The surface this antibody Fv covers runs from a short helix (Phe13 to Leu16) across strands bearing Val18, Val19, Thr29, Arg31 and Leu33, with Gly26, Gly27 and Asp74 in nearby loops. It belongs to a Lysobacter protein of the "ATP-binding sugar transporter from pro-phage" family. Nothing here is measured: structures and outcomes alike are computed.

Target: MTSPFENMDDVLFETLGVVARIERDGGHTVRSLIMVRDGVERLGEFQQVIGRARHVVARNSEWVFRRGDEVTLDGRTQSVETLVRDDGLINEAILHG

Starting design: VH: EVQLVQSGAEVKKPGASVKVSCKASGYTFTTFLIYWVRQAPGQGLEWIGEIYTSSGTANFNEKFKSRATLTVDTSTSTAYLELSSLRSEDTAVYYCARAPLEHYWGQGTLVTVSS VL: DIQMTQSPSSLSASVGDRVTITCKASQNVYDNLAWFQQKPGKAPKGLIYSASNLQSGVPSRFSGSGSGTDFTLTISSLQPEDFATYYCQQQNGPPYTFGQGTKVEIK

Folding the sequences together gives this model.
Amino acid sequence: MTSPFENMDDVLFETLGVVARIERDGGHTVRSLIMVRDGVERLGEFQQVIGRARHVVARNSEWVFRRGDEVTLDGRTQSVETLVRDDGLINEAILHG
Amino acid sequence: EVQLVQSGAEVKKPGASVKVSCKASGYTFTTFLIYWVRQAPGQGLEWIGEIYTSSGTANFNEKFKSRATLTVDTSTSTAYLELSSLRSEDTAVYYCARAPLEHYWGQGTLVTVSS
Amino acid sequence: DIQMTQSPSSLSASVGDRVTITCKASQNVYDNLAWFQQKPGKAPKGLIYSASNLQSGVPSRFSGSGSGTDFTLTISSLQPEDFATYYCQQQNGPPYTFGQGTKVEIK
Repeated sequence: MTSPFENMDDVLFETLGVVARIERDGGHTVRSLIMVRDGVERLGEFQQVIGRARHVVARNSEWVFRRGDEVTLDGRTQSVETLVRDDGLINEAILHG
Repeated sequence: EVQLVQSGAEVKKPGASVKVSCKASGYTFTTFLIYWVRQAPGQGLEWIGEIYTSSGTANFNEKFKSRATLTVDTSTSTAYLELSSLRSEDTAVYYCARAPLEHYWGQGTLVTVSS
Repeated sequence: DIQMTQSPSSLSASVGDRVTITCKASQNVYDNLAWFQQKPGKAPKGLIYSASNLQSGVPSRFSGSGSGTDFTLTISSLQPEDFATYYCQQQNGPPYTFGQGTKVEIK
């Protein structure tokens, strides 16, 4: 058993995550534990809700998302629209499709 | 500690079906995949398929797709492989494994198909 | 399907020998290549993931190298417990195919 402080991100992903297959550029794939946030509000310039999207979060050691990556989760494939956060340890992207 | 414990050996006749269980413990069942591999006597390893334990969605090696069914019961943290229309060449040890990284494997289940 | 070809199919070696096993993929699998050890009557045991990363608890005498289509497993100084069959597996996409295996026997 690893120490609870040895790698906090690994514990969170292994507890709260789900395996996805991520594909780039015609065939480079990985299978990685990611976190999924459904129904994240998209806000317009007047703070109004203009839509909702799925966000995905990965550890940078495993994958850093970029536009056009295809994420397959539960048999459904969605594309990365844009990266919205990257703190050097984890990164978060918006999916569309 | 992570463990995968499989059901016991089975003897079947050609044409029958078999259902092998794989009970997981020591981790959050719905975060990782379970995949299935078989090994005929004296032969190498053959990947059968995998199942997303959160949704029950499965992917199969095309060779098995028409005869194999993968299911999960999240309330008991158990995955199942069912293989129908058994033939003598389906005689093998069947393994489950947690994916990715495949660090943890079940002990194997011998399925013998004989007339 | 991506075919994985291991060589040699078997080898005989002595304790202390350096052992090299190769695995060739029929198409690019990037670094998505794993190595497994299997002893008779036992489940496979993961050794290497992502071509070169040692699984937890695996002795440092094991190492993996390669990318794309050509991969190598090396045991730097063979120990008595290393006599087993070794398999590579591509993990780039399903079906996740294995090589035919390499049996390492005591000389």

Binder residues are marked HC (heavy chain) or LC (light chain), numbered sequentially along each. Initially, HC CDR1 lies against the target's helix, HC CDR2 reaches target Asp74, and the LC touches target Gly27 to Thr29. HC Glu50 and HC Glu102 form salt bridges with target Arg31. Each variant is compared with the parent sequence, the best design so far.

Suppose we can only afford variants that improve binding. Does HC Leu33Phe/Tyr52His/Ser54Gln/Ser55Thr qualify?

Result: It doesn't; predicted binding drops sharply. In the parent, HC Leu33 rests on target Val19, and both CDR2 serines hydrogen-bond to target Asp74. Larger side chains may crowd these contacts, but the variant cannot be placed reliably, so the cause is uncertain.

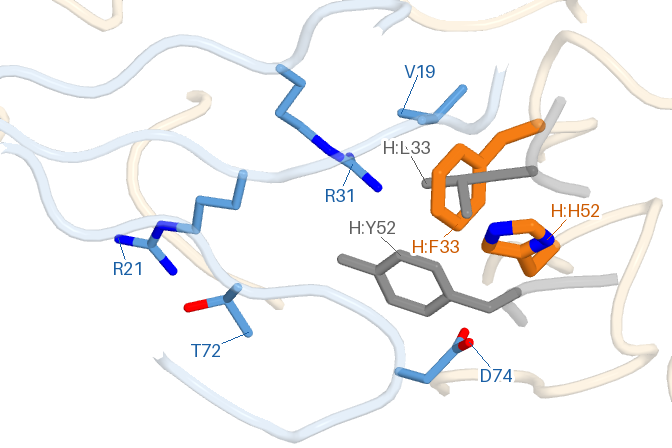
HC Tyr52His and Leu33Phe near target Val19, Arg21 and Asp74, with old side chains gray, new ones orange and target residues blue. Throughout, dashed lines are the polar contacts of just the one model drawn; some don't hold up in repeat predictions, and the text doesn't count them.

Is LC Pro95Thr worth pursuing for binding?

Result: Yes, it is predicted to bind far better, and it becomes the parent sequence. Neither residue at this CDR3 position steadily touches the target, and a few contacts elsewhere disappear, so contacts don't explain the gain. Removing proline's ring may let the loop settle differently.

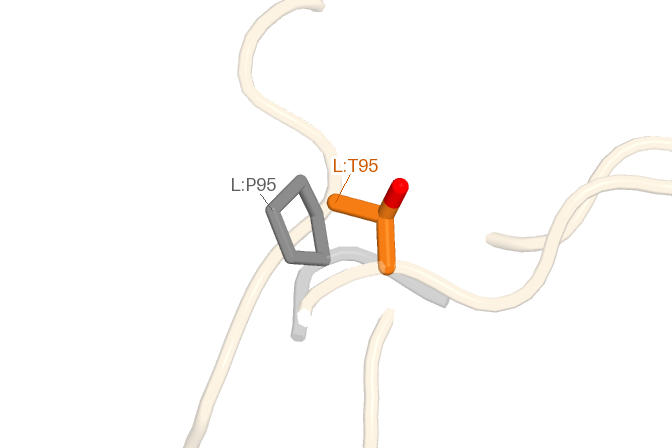
LC Pro95Thr, with no target residue close enough to draw.

True or false: LC Tyr30Glu would cost the binder some of its binding.

Result: True; the predicted loss is large. This CDR1 tyrosine lies against target Gly27 and His28, and with glutamate no dependable pose emerges. A flat ring probably suits the exposed backbone at a glycine better than a flexible acid does.

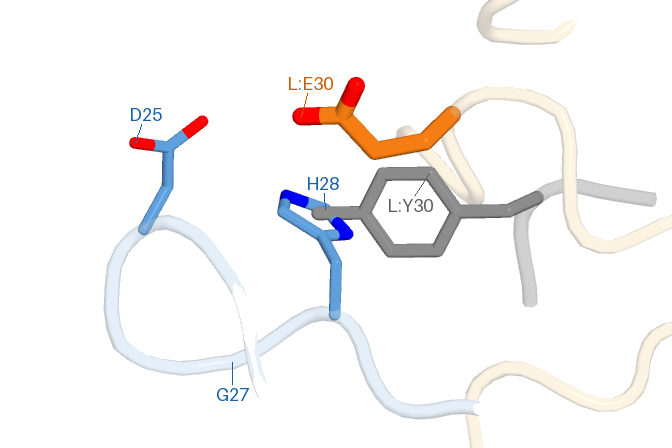
LC Tyr30Glu beside target Asp25, Gly27 and His28.

After HC Leu33Thr/Tyr35His with LC Tyr30Phe, does binding go down?

Result: Yes, steeply, in the prediction. The two HC CDR1 residues only graze the target in the parent, near its Arg31, and phenylalanine preserves the LC ring. With no trustworthy pose for the variant, these modest changes leave the loss unexplained.

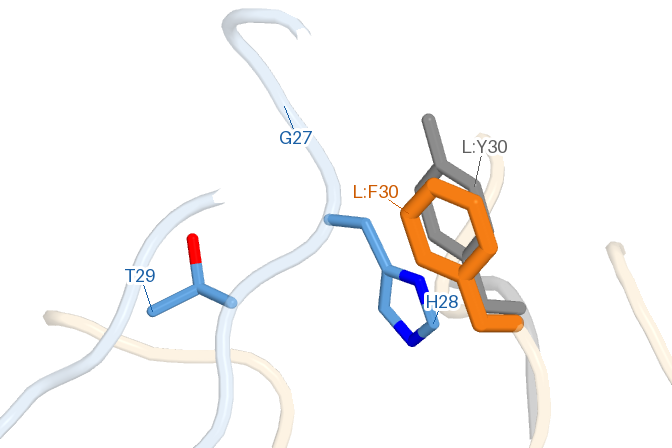
LC Tyr30Phe laid onto the parent's pose, near target Gly27, His28 and Thr29.

If we make HC Thr31Pro with LC Tyr30Lys/Asn92Phe/Tyr96Leu, is the binder stronger or weaker?

Result: Weaker, as modelled. HC Pro31 keeps threonine's packing but loses its hydrogen bond to the target Glu14 backbone, and LC Leu96 still touches target Arg31. LC Lys30 leaves target Gly27 and His28. LC Phe92 trades asparagine's hydrogen bonds to the target Gly27 and Thr29 backbone for packing on His28 and a backbone bond with Val30. LC Asn32 also releases target Thr29, so loosening along this edge plausibly contributes.

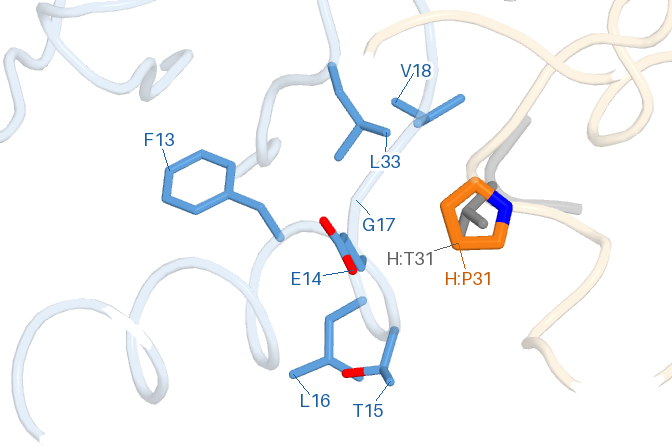
HC Thr31Pro against target Glu14, Thr15 and Gly17.

If only improvements earn a place, does HC Tyr52Asn/Ser55Tyr with LC Tyr30Phe/Tyr96Gly qualify?

Result: It doesn't; predicted binding is about flat, and the parent stays. HC Asn52 swaps packing on target Val19 for a hydrogen bond to its backbone, while HC Tyr55 spreads across target Val18, Leu73 and Asp74. LC Gly96 gives up target Arg31. Gains and losses may cancel. LC Phe30 still covers target Gly27 and His28, suggesting that the ring matters more than the hydroxyl.

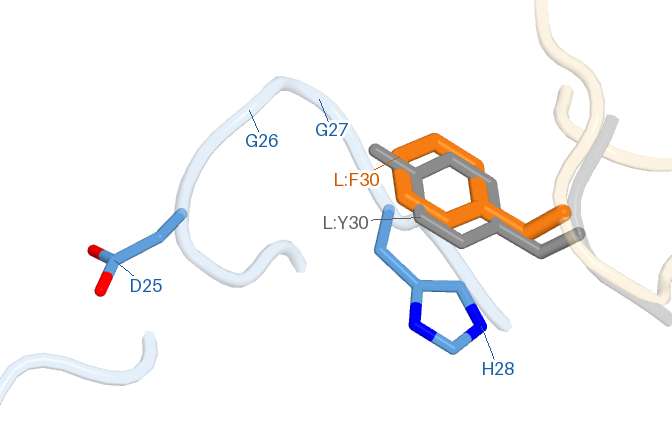
LC Tyr30Phe beside target Gly26, Gly27 and His28.

Is HC Glu50Asp/Ser55Asp/Ala99Val with LC Tyr30Ser worth pursuing?

Result: No, it is expected to bind far worse. There is no reliable pose, but we can see several risks. HC Asp50 shortens the reach to target Arg31, HC Asp55 puts an acid beside target Asp74, HC Val99 adds bulk near target Val19, and LC Ser30 removes the ring.

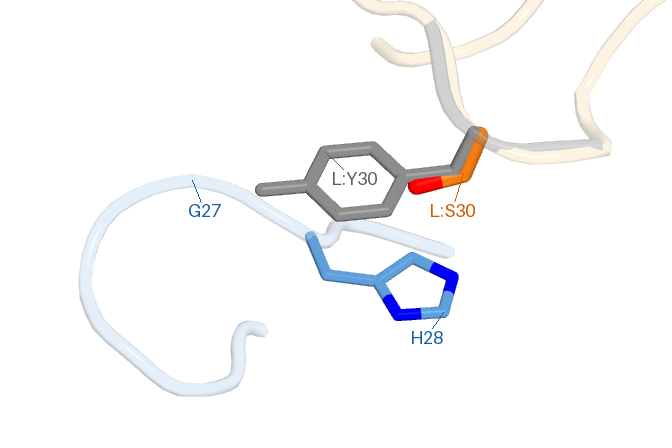
LC Tyr30Ser laid onto the parent's pose, near target Gly27 and His28.

True or false: HC Thr30Tyr/Tyr35Glu/Tyr52Pro would cost some binding.

Result: False; it gains predicted binding and becomes the parent sequence. HC Tyr30 packs against target Val18, which threonine only brushed, and HC Pro52 maintains contact with target Val19. HC Glu35 turns a glancing contact with target Arg31 into a salt bridge, while HC Glu102 loses its own. The new acid may be better placed, though we cannot separate the three substitutions.

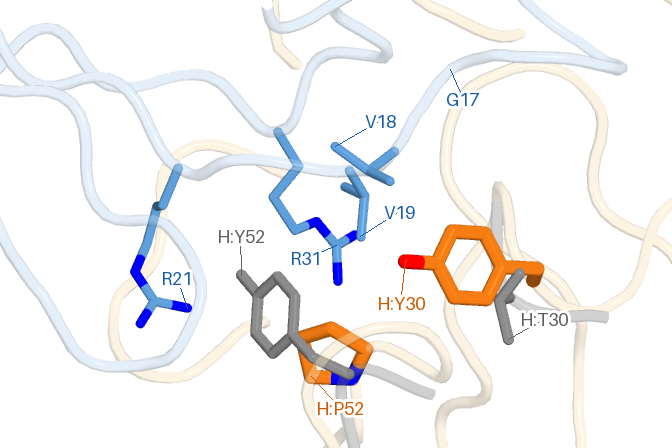
HC Thr30Tyr and Tyr52Pro near target Gly17, Val18 and Val19.

Does binding fall after HC Tyr30Trp/Ser55Arg/Leu101Ile with LC Gly93Tyr?

Result: Yes, the computed fall is large. The parent's HC Tyr30 touches target Val18, HC Ser55 touches target Asp74, and HC Leu101 in CDR3 meets target Leu33 and Glu62. LC Gly93 makes no steady contact. Added bulk or branching could disturb these loops, but without a credible pose that remains a guess.

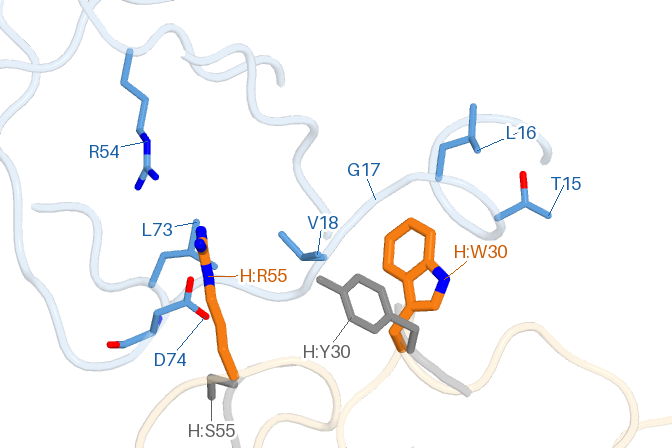
HC Ser55Arg and Tyr30Trp laid onto the parent's pose, near target Val18, Leu73 and Asp74.

Would you call HC Tyr30Leu/Ser55Gln/Pro100Phe with LC Asn32Ser a stronger or weaker binder?

Result: Much weaker, by prediction. HC Phe100 extends proline's contact with target Val19 and Arg31 to Ser32, Leu33 and Glu62, and HC Gln55 stays on target Asp74. But HC Leu30 hardly reaches target Val18, and the shorter LC Ser32 loses the hydrogen bond to the target Thr29 backbone. Extra contact in one place need not pay for losses elsewhere.

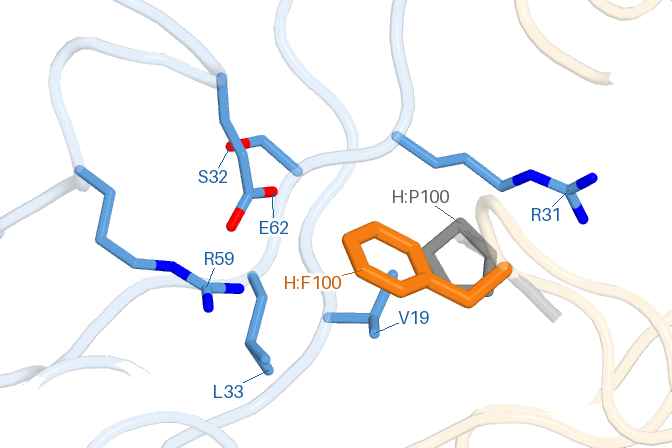
HC Pro100Phe among target Val19, Arg31, Leu33 and Glu62.

With a budget for improvements only, does HC Leu33Ile qualify?

Result: It doesn't; modelled binding goes down. Both isomers touch target Val19 and Arg31, but nearby HC Thr31 loses contact with target Leu16. Branching next to the backbone may nudge CDR1, so shape seems to matter here as well as hydrophobicity.

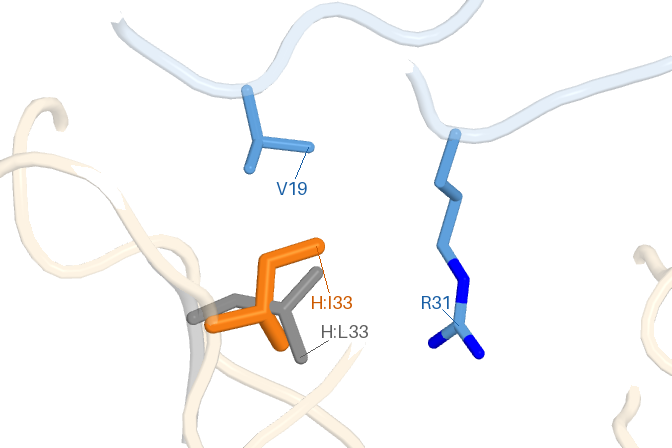
HC Leu33Ile beside target Val19 and Arg31.

Should we pursue HC Thr31Gly/Ser54Val with LC Tyr30Leu?

Result: No, predicted binding is far worse, and no convincing pose is found. Glycine removes the side chain covering target Glu14 to Gly17, valine adds bulk beside target Val18, and leucine replaces the ring on target Gly27 and His28. Any of these could be responsible.

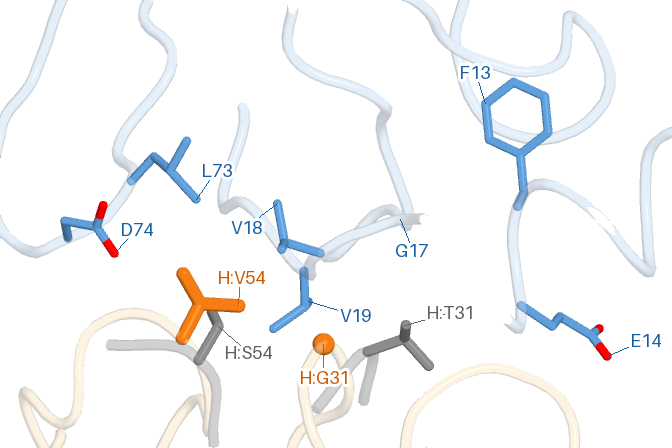
HC Thr31Gly and Ser54Val laid onto the parent's pose, near target Glu14, Gly17 and Val18.

True or false: HC Phe32Leu/Ser54Asp/Pro100Thr/Leu101Phe would give up some binding.

Result: True; much predicted binding is lost. HC Leu32 drops phenylalanine's contacts with target Glu14 and Leu33, HC Thr100 leaves target Val19 and Arg31, and HC Phe101 keeps target Glu62 but loses Leu33. HC Asp54 sits near the like charge of target Asp74. Lost packing and repulsion probably outweigh a new salt bridge from HC Arg98 to target Glu14.

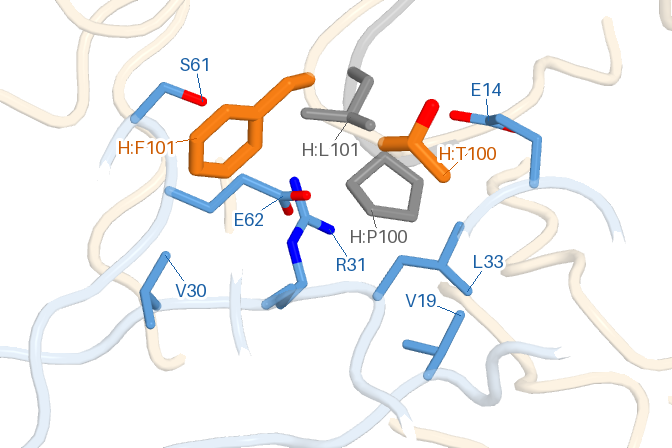
HC Leu101Phe and Pro100Thr near target Val19, Arg31, Leu33 and Glu62.

Is binding reduced by HC Leu33Val/Ser54Asp/Ser55Phe?

Result: Yes, greatly, in the model, which cannot settle on a pose. Valine shortens the side chain touching target Val19 and Arg31, and aspartate again brings negative charge toward target Asp74. Phenylalanine is a less obvious suspect, since tyrosine at HC 55 appeared in a variant that held level.

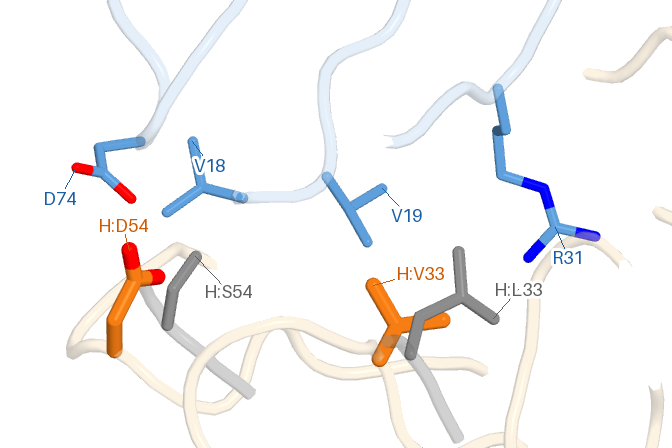
HC Leu33Val and Ser54Asp near target Val18, Val19, Arg31 and Asp74.

If HC Thr31Val/Pro52Tyr and LC Val29Ile/Gln91Glu are made, is the binder stronger or weaker?

Result: Stronger, as predicted, and this becomes the parent sequence. LC Glu91 in CDR3 forms a salt bridge with target Arg31, which glutamine scarcely touched. HC Val31 loses the hydrogen bond to target Glu14 and contact with Leu16, but adds packing on target Leu33 and a backbone bond with Val19. The restored HC Tyr52 rests on target Val19, as proline did, and LC 29 stays out of steady contact. The salt bridge is an attractive explanation, but it is not tested alone.

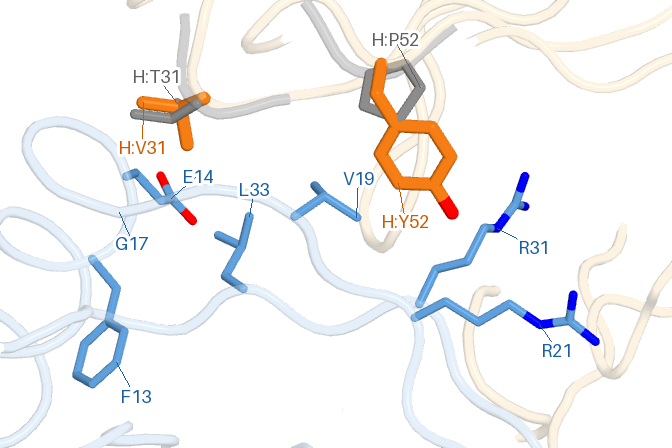
HC Thr31Val and Pro52Tyr near target Glu14, Gly17, Val19 and Leu33.

If we fund only gains in binding, does HC Phe32Lys/Leu33Asp/Ser55Lys/Thr57Lys qualify?

Result: It doesn't; predicted binding falls a long way. Each new charge has a possible partner on the target: Glu14 for HC Lys32, Arg31 for HC Asp33, and Asp74 for the CDR2 lysines. Yet no reliable pose appears, perhaps because charges cannot replace the packing of HC Phe32 and Leu33.

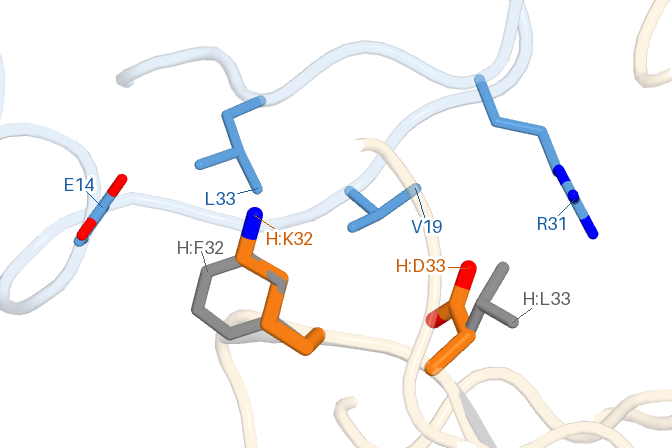
HC Phe32Lys and Leu33Asp laid onto the parent's pose, near target Glu14, Val19, Arg31 and Leu33.

The best design overall carries HC Thr30Tyr/Thr31Val/Tyr35Glu and LC Val29Ile/Gln91Glu/Pro95Thr. It is predicted to bind far better than the start, with a confidently modelled interface.

Final design: VH: EVQLVQSGAEVKKPGASVKVSCKASGYTFYVFLIEWVRQAPGQGLEWIGEIYTSSGTANFNEKFKSRATLTVDTSTSTAYLELSSLRSEDTAVYYCARAPLEHYWGQGTLVTVSS VL: DIQMTQSPSSLSASVGDRVTITCKASQNIYDNLAWFQQKPGKAPKGLIYSASNLQSGVPSRFSGSGSGTDFTLTISSLQPEDFATYYCQQENGPTYTFGQGTKVEIK

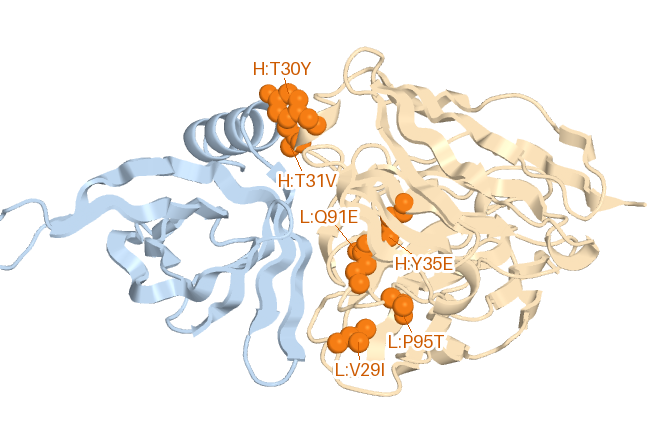
The whole final complex, target pale blue and binder pale orange, with side chains that differ from the start as orange spheres.

So what does this target want? The predictions favor acids around target Arg31, here HC Glu35, HC Glu50 and LC Glu91. Beside them, they favor nonpolar packing: HC Val31 and Phe32 against the target's helix and Leu33, HC Tyr52 and Pro100 on target Val19, HC Leu101 on target Leu33, and leucine rather than isoleucine at HC 33.

Along target Gly26 to Thr29, they favor an aromatic ring at LC 30 and asparagines at LC 32 and 92 that bond to exposed backbone. Threonine is preferred to proline at LC 95, despite making no steady contact.

They disfavor an acid at LC 30. Less certainly, because these substitutions came in groups, they disfavor acids at HC 54 or 55 near target Asp74, charges at HC 32 and 33, and loss of the side chain at HC 31.